The target is a DUF4352 domain-containing protein from Bacteroidota, possibly one domain of a longer chain: MVPAAQGYVKISRDDNKNYAIQIEIKNLAESTRLHPPKAAYVVWMETTDNGTKNLGNLKSSSGFFTSGLTGTLEAVTPFKPKRVFITAEDRSNINYPGTQAVLSTKTF

The starting binder is a nanobody (VHH): EVQLVESGGGQVETGGSLRLSCQASGSNFDSYVMAWFRQRPGKEREFVATINGNGGLTTYGSSVKGRFTISRDNAKSTVYLQMNSLKPEDTAVYYCYALRKKKKSWGQGTQVTVSS

In silico complex, binder last:
């Protein structure tokens, strides 16, 4: 659980009717310092008609800013996002989210 | 803005293979979301495949999944589309696409023609 983490998800429809998704989350703990420790933060997208998709890992920036991590992700998808949420996971290339939720959006 | 140049298009028989390349100019290639779109005759431009910069996660359009493979070589600032088991319905202009920090870039396109 990461109660201090907060940020935003921006979704825009591009000229070709695909969705660009931008995510920025501030005040993340290092995933290895969670209880239990995790390898990565994975971003998930629930879709209207195509199930839940792995959008990839948050890219963390900690080298220049030592208090809290900023996690970011950019993605392009043909699927309409219904909701976006983030879990902490033991590895990144997985098909189904685990139970350690970090953040979730409301339904779009 | 990144400039994108596609190559590798041409004519090929049904069942054949073709590899498209897209050379990107500029810095920070490894942070770009790269994608291929295509426009078939008389149709709207449609999504083909994408590869993100975070770990190289790929997504494919349903009509090409299993036949096409997107990949990238960050050292050469190049994204590829390997097209196998080509069908006449794959005939299209194929466009390279890049996204970074809300900025979108398109290539000029390369023609792929799949003959019966």
């Amino acid at each position: 659980m990461v109660p201090a983490a907060q940020g935003y998800v921006k979704i825009s429809r591009d000229d070709n009717k695909n969705y660009a998704i931008q995510i920025e989350i501030k005040n993340l703990a290092e995933s290895t310092r969670l209880h239990p420790p995790k390898a990565a933060y994975v971003v998930w997208m629930e879709t209207t008609d195509n199930g839940t998709k792995n959008l990839g890992n948050l890219k963390s920036s900690s080298g220049f800013f030592t208090s809290g991590l900023t996690g970011t992700l950019e993605a392009v998808t043909p699927f309409k996002p219904k909701r976006v949420f983030i879990t902490a996971e033991d590895r990144s290339n997985i098909n189904y989210p685990g139970t350690q939720a970090v953040l979730s959006t409301k339904t779009f | 803005e990144v400039q994108l140049v596609e190559s590798g298009g041409g004519q090929v028989e049904t069942g054949g293979s073709l590899r498209l390349s897209c050379q990107a100019s500029g810095s920070n290639f490894d942070s770009y979301v790269m994608a291929w779109f295509r426009q078939r005759p008389g149709k709207e431009r449609e999504f083909v495949a994408t590869i993100n910069g975070n770990g190289g996660l790929t997504t494919y359009g349903s009509s090409v999944k299993g036949r096409f493979t997107i990949s990238r070589d960050n050292a050469k600032s190049t994204v590829y589309l390997q097209m196998n088991s080509l069908k006449p319905e794959d005939t299209a202009v194929y466009y390279c696409y890049a996204l970074r920090k809300k900025k979108k870039s398109w290539g000029q396109g390369t023609q792929v023609t799949v003959s019966s």

The site lies mostly on the target's strands, taking in residues from Lys10 to Gln22, from Asn54 to Lys59 and from Thr72 to Val76, along with loop residues such as Asn16, Pro78 and Asn93. Both chains are numbered sequentially, with no antibody numbering scheme. The structures here are models, and every effect on binding is a prediction drawn from them.

Each variant is made from the best design so far, the incumbent, and compared with it. The first incumbent is the starting nanobody, which the model cannot place reliably on the target.

What does Arg100Thr do in the binder's CDR3?

Prediction: It is expected to hurt. A long, positive side chain gives way to a short, polar one, but neither design settles into a dependable position, so no contact explains the loss. Arg100 stays.

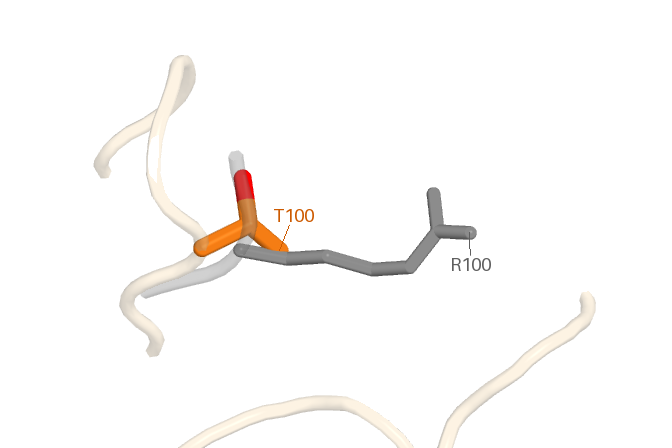
Arg100Thr, with the old binder laid onto the new pose and no target residue near enough to draw; close-ups show old side chains in gray, new ones in orange and target residues in blue. In every panel, a dashed line is a polar contact in that particular model; a bond that most other predictions lack is treated as absent in the text.

How does Lys101Ala, at the next CDR3 position, fare?

Prediction: The variant is a poorer predicted binder. Alanine removes the charge and most of the side chain. The placement is uncertain before and after, which leaves the cause open, and the mutation is dropped.

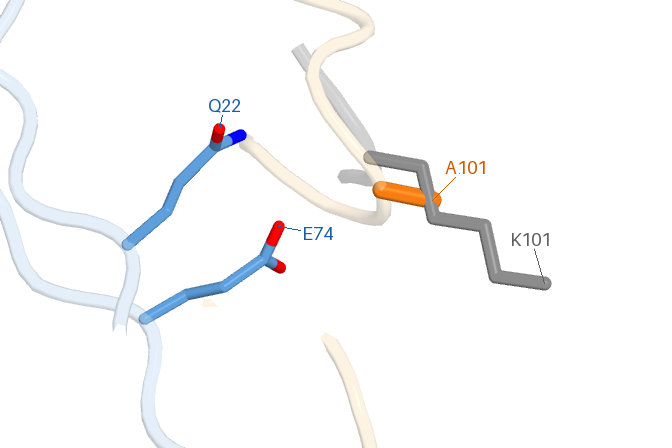
Lys101Ala, with the target's Gln22 and Glu74.

What follows from Lys104Asn, further along CDR3?

Prediction: It is predicted to weaken binding. A shorter, neutral amide replaces the flexible amine, and there is still no trustworthy pose from which to read a reason. Lys104 is retained.

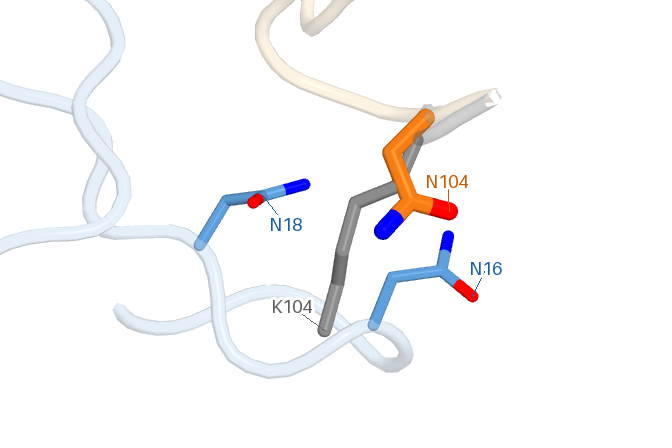
Lys104Asn, with the old binder laid onto the new pose and the target's Asn16 and Asn18 drawn.

What happens with Thr50Asp in CDR2?

Prediction: This mutation is predicted to be damaging. It adds a negative charge, but with neither design docked convincingly, the loss cannot be tied to any target residue. The starting nanobody remains the incumbent.

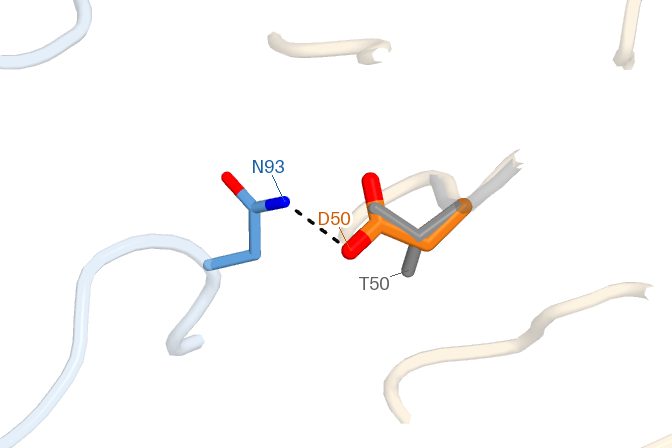
Thr50Asp, with the old binder laid onto the new pose and the target's Asn93 drawn.

How does Arg100Tyr in CDR3 compare?

Prediction: The variant is a better predicted binder. There is now a pose from which contacts can be read, and in it Tyr100 only grazes the target's Glu74. So light a touch hardly explains the gain. Since threonine fares worse here, removing the charge is not enough, and the aromatic ring may help shape the loop. Arg100Tyr is carried forward.

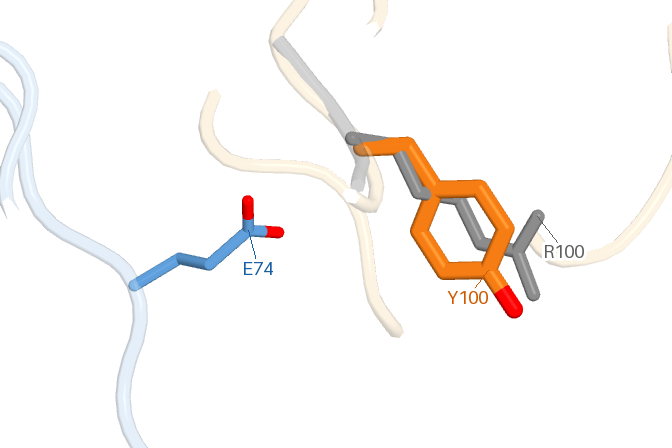
Arg100Tyr, with the target's Glu74.

What is the effect of Gly55Asp in CDR2?

Prediction: The modelled interface improves greatly. Gly55 has no lasting contact with the target, whereas Asp55 forms a hydrogen bond to the backbone of the target's Asn57. A short carboxylate is a good acceptor for an exposed backbone NH, and replacing glycine also limits a loop's flexibility. Either effect could help fix CDR2 against this strand. The incumbent now carries Arg100Tyr+Gly55Asp.

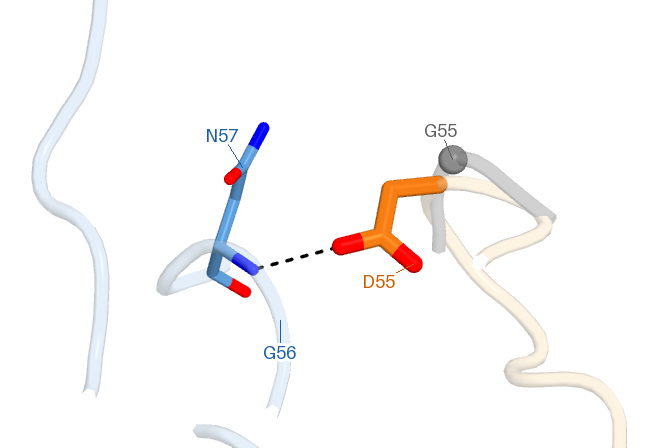
Gly55Asp, with the target's Gly56 and Asn57.

Does Leu99Met in CDR3 change the picture?

Prediction: Yes, the modelled interface deteriorates. Leu99 rests against the target's Glu74 and Val76, while Met99 merely brushes these residues and Ala20, Gln22 and Ala75. The binder's Tyr97 also loses its packing with the target's Val76, and its Lys102 loses its packing with Gln22.

In exchange, the backbone of the binder's Lys101 gains a hydrogen bond to Gln22, and Lys102 is no longer near the like charge of the target's Lys10, but these changes evidently do not compensate. Branched leucine probably fits this patch more snugly than flexible methionine, and it stays.

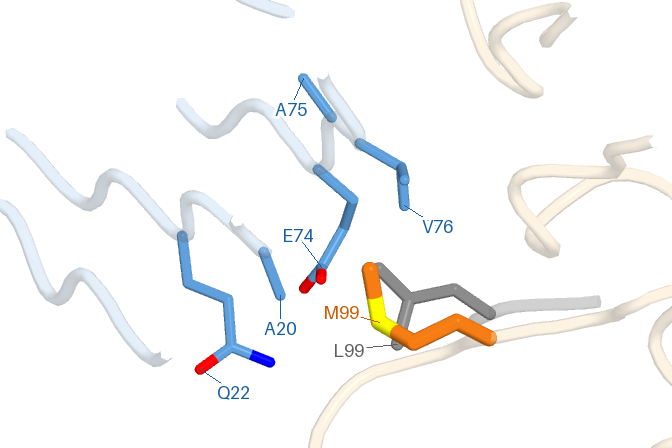
Leu99Met, with the target's Ala20, Gln22, Glu74, Ala75 and Val76.

How does Lys104Asn in CDR3 behave on the present incumbent?

Prediction: It is again expected to hurt. Lys104 lightly touches the target's Ser12, Asp14 and Ala20, and Asn104 keeps no regular contact. Lysine's reach, and perhaps its attraction to the acidic Asp14, may be what asparagine lacks. The mutation is not kept.

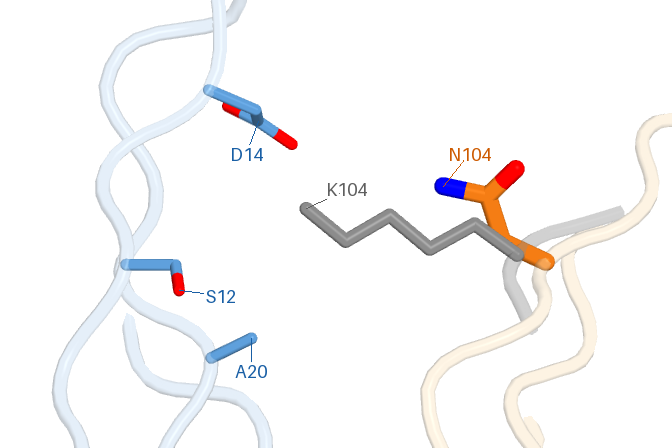
Lys104Asn, with the target's Ser12, Asp14 and Ala20.

What comes of Asn54Tyr in the binder's CDR2?

Prediction: It is predicted to be tolerated, with no clear gain. The binder's Asn54 hydrogen-bonds to the backbone of the target's Asn57 and lies against Lys59. Tyrosine gives up that bond and leans on the target's Leu58 and Lys59, while the binder's Trp106 picks up contact with the target's Asn16. The added packing may offset the lost bond. The incumbent is unchanged.

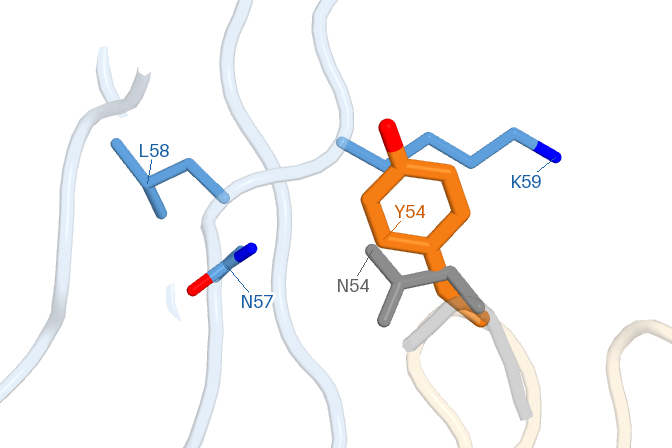
Asn54Tyr, with the target's Asn57, Leu58 and Lys59.

What does Leu57His do, also in CDR2?

Prediction: Modelled binding stays about level. The binder's Leu57 sits against the target's Asn54 and Leu55. Histidine keeps those contacts, extends to Gly56 and hydrogen-bonds to the backbone of the target's Asn54, and the binder's Asp55 gains packing with the target's Asn57. The extra contacts bring no clear benefit, perhaps because partly burying a polar ring costs what it earns. Leu57 stays.

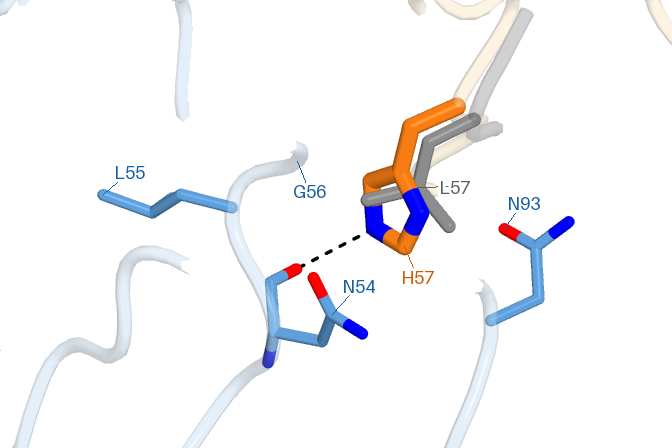
Leu57His, with the target's Asn54, Leu55, Gly56 and Asn93.

How does Lys102Met in CDR3 fare?

Prediction: It is predicted to strengthen binding. Lys102 lies along the target's Gln22, but its charge is close to that of the target's Lys10. Methionine is similarly long and uncharged, and it nestles against Lys10, Ala20 and Gln22 while preserving this position's backbone hydrogen bond to Glu74.

The binder's Leu99 now also reaches the target's Ala20, and its Lys104 forms a hydrogen bond to Ser12. Trading repulsion for nonpolar contact probably lets CDR3 seat more closely. The incumbent becomes Arg100Tyr+Gly55Asp+Lys102Met.

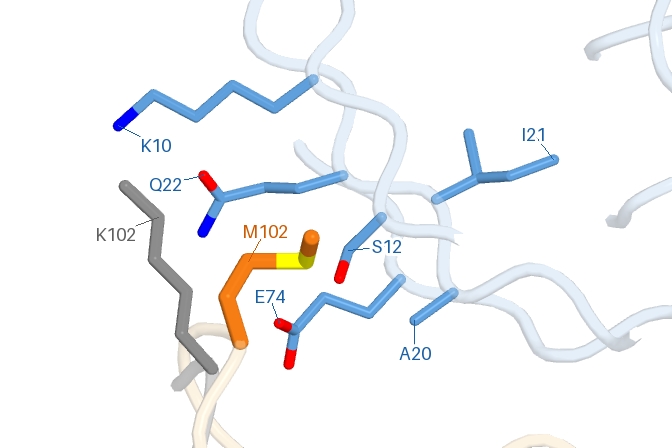
Lys102Met, with the target's Lys10, Ser12, Ala20, Gln22 and Glu74.

With Met102 in place, what is the effect of Leu57His in CDR2?

Prediction: Once more, little change in binding is expected. Histidine retains leucine's contacts with the target's Asn54 and Leu55, adding Gly56 and the hydrogen bond to the Asn54 backbone. The binder's Asp55 again gains contact with the target's Asn57. Either side chain appears to suit this spot, and leucine is retained.

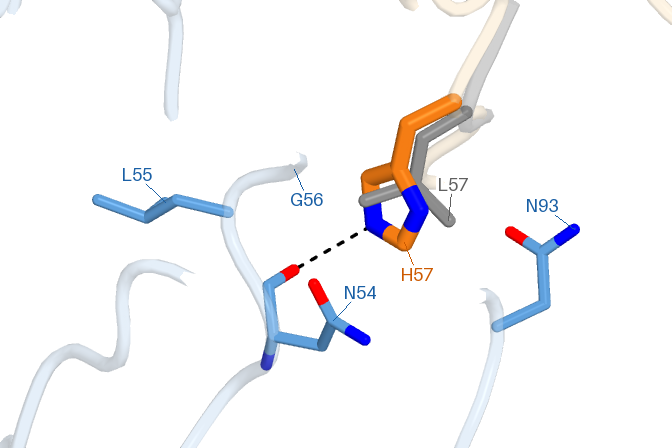
Leu57His in the Met102 design, with the target's Asn54, Leu55, Gly56 and Asn93.

And what of the CDR2 mutation Asn54Tyr on this incumbent?

Prediction: The variant is a comparable predicted binder. The hydrogen bond to the backbone of the target's Asn57 disappears, and the ring lies along Asn57, Leu58 and Lys59. The binder's Asp55 adds packing with the target's Gly56 and Asn57. This again looks like an even trade, so the binder keeps Asn54.

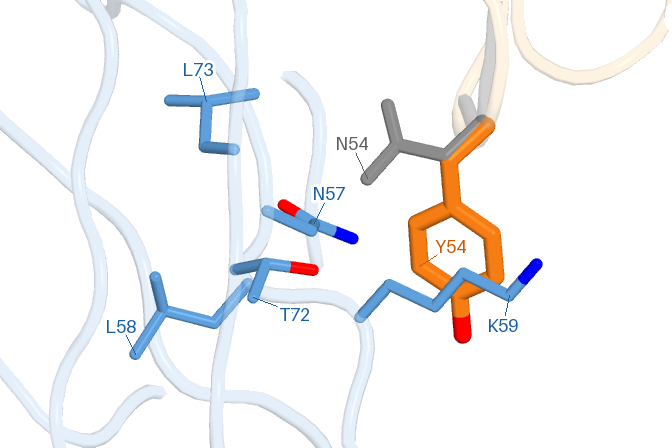
Asn54Tyr in the Met102 design, with the target's Asn57, Leu58, Lys59, Thr72 and Leu73.

What does Ser31Gln do in CDR1?

Prediction: It is expected to be neutral. Serine just skims the target's Lys59, and the longer glutamine does no more, which suggests a position at the rim of the interface. The mutation is not adopted.

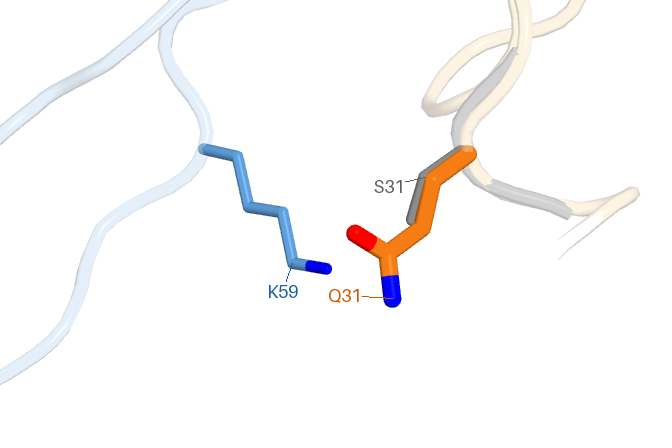
Ser31Gln, with the target's Lys59.

How does Tyr100Phe in CDR3 compare?

Prediction: The modelled interface is about as good as before. Both rings make only glancing contact with the target's Glu74. The hydroxyl therefore seems dispensable, consistent with the ring supplying the earlier benefit. Tyr100 stays.

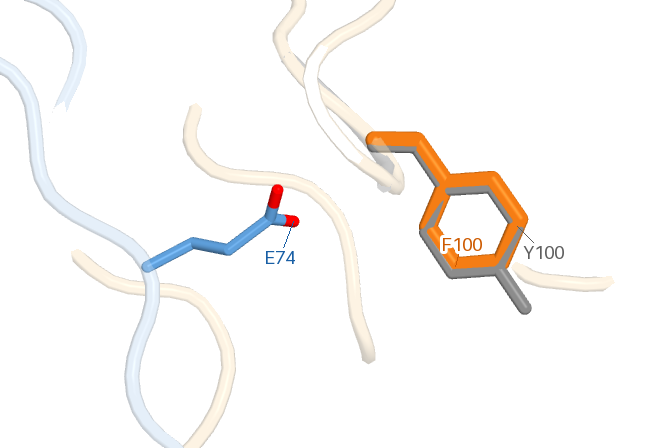
Tyr100Phe, with the target's Glu74.

What follows from Ser31Thr in CDR1?

Prediction: Predicted binding hardly shifts. Threonine, like serine, is only just within reach of the target's Lys59. The binder's Asp55 gains packing with the target's Asn57, without evident benefit, and the incumbent stands.

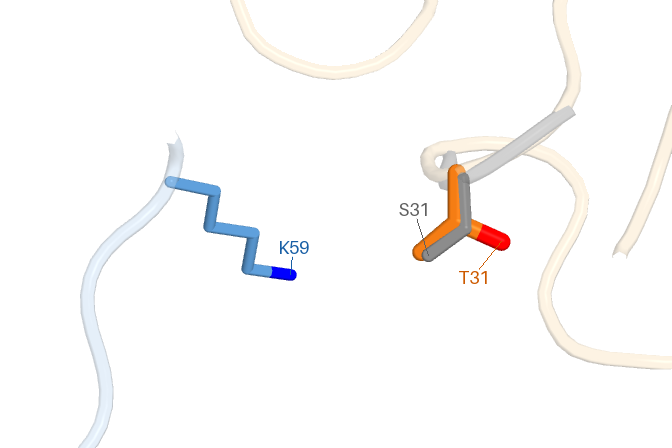
Ser31Thr, with the target's Lys59.

What happens with Lys101Leu in CDR3?

Prediction: The mutation is predicted to be tolerated, but offers no advantage. This position hydrogen-bonds to the target's Glu74 through its backbone, which leucine does as well as lysine. The charge seems unnecessary, although the earlier loss with alanine, in a design without a reliable pose, cautions against assuming that any residue will do. Lys101 remains.

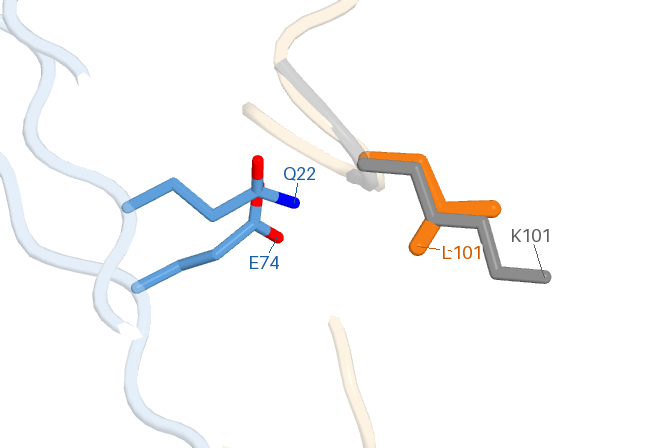
Lys101Leu, with the target's Gln22 and Glu74.

What is the effect of Asn52Tyr in CDR2?

Prediction: It is predicted to weaken binding sharply. The binder's Asn52 hydrogen-bonds to the backbone of the target's Leu55. Tyrosine loses that bond and instead presses against Leu55 and Ala75, while the binder's Leu99 loses its contact with the target's Val76. The bulky ring probably both removes a polar anchor and disturbs the neighbouring CDR3 packing. Asn52 is kept.

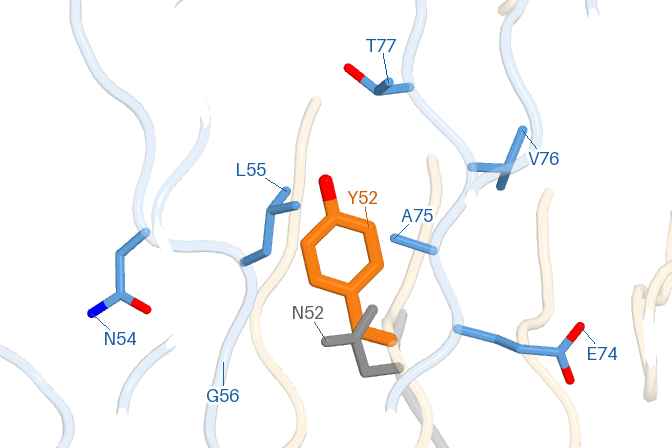
Asn52Tyr, with the target's Asn54, Leu55, Gly56, Glu74, Ala75 and Val76.

The best design overall carries Arg100Tyr+Gly55Asp+Lys102Met. It is a far better predicted binder than the starting nanobody, and its interface is modelled with confidence.

Its sequence is: EVQLVESGGGQVETGGSLRLSCQASGSNFDSYVMAWFRQRPGKEREFVATINGNDGLTTYGSSVKGRFTISRDNAKSTVYLQMNSLKPEDTAVYYCYALYKMKKSWGQGTQVTVSS

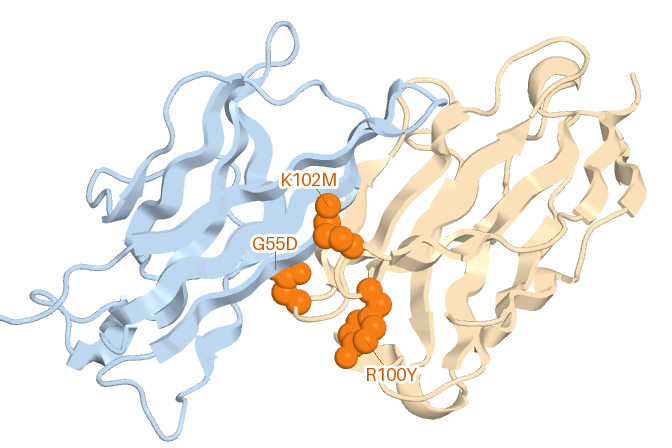
The whole final complex, with the target in pale blue, the binder in pale orange and the side chains that differ from the start as orange spheres.

Against this target, the predictions favor short polar side chains in CDR2 that can hydrogen-bond to exposed backbone. The binder's Asn52 meets the target's Leu55, and its Asp55 and Asn54 meet the target's Asn57. Asp55 brings the largest modelled gain, and replacing Asn52 with tyrosine brings the largest loss.

In CDR3, they favor a branched hydrophobic residue, Leu99, over the target's Ala20, Glu74 and Val76, and a long, uncharged one, Met102, beside the target's Lys10 and Gln22. The backbone at binder positions 101 and 102 bonds to Glu74. An aromatic ring is preferred at 100, and lysine at 104, where it reaches the target's Ser12. The binder's Val33 and Tyr97 also cover the target's Val76, while its framework residues Phe37, Arg45 and Phe47 meet the target's Asn18, Asn16 and Pro78 respectively, though none of these is varied here.

Binder positions 31, 54 and 57 accept the alternatives tried without clear gain, as does 101 with leucine. The predictions argue against a bulky ring at 52, methionine at 99, a short amide at 104 and a positive charge at 102 facing the target's Lys10. On weaker evidence, from designs with uncertain poses, they also disfavor aspartate at 50, threonine at 100 and alanine at 101.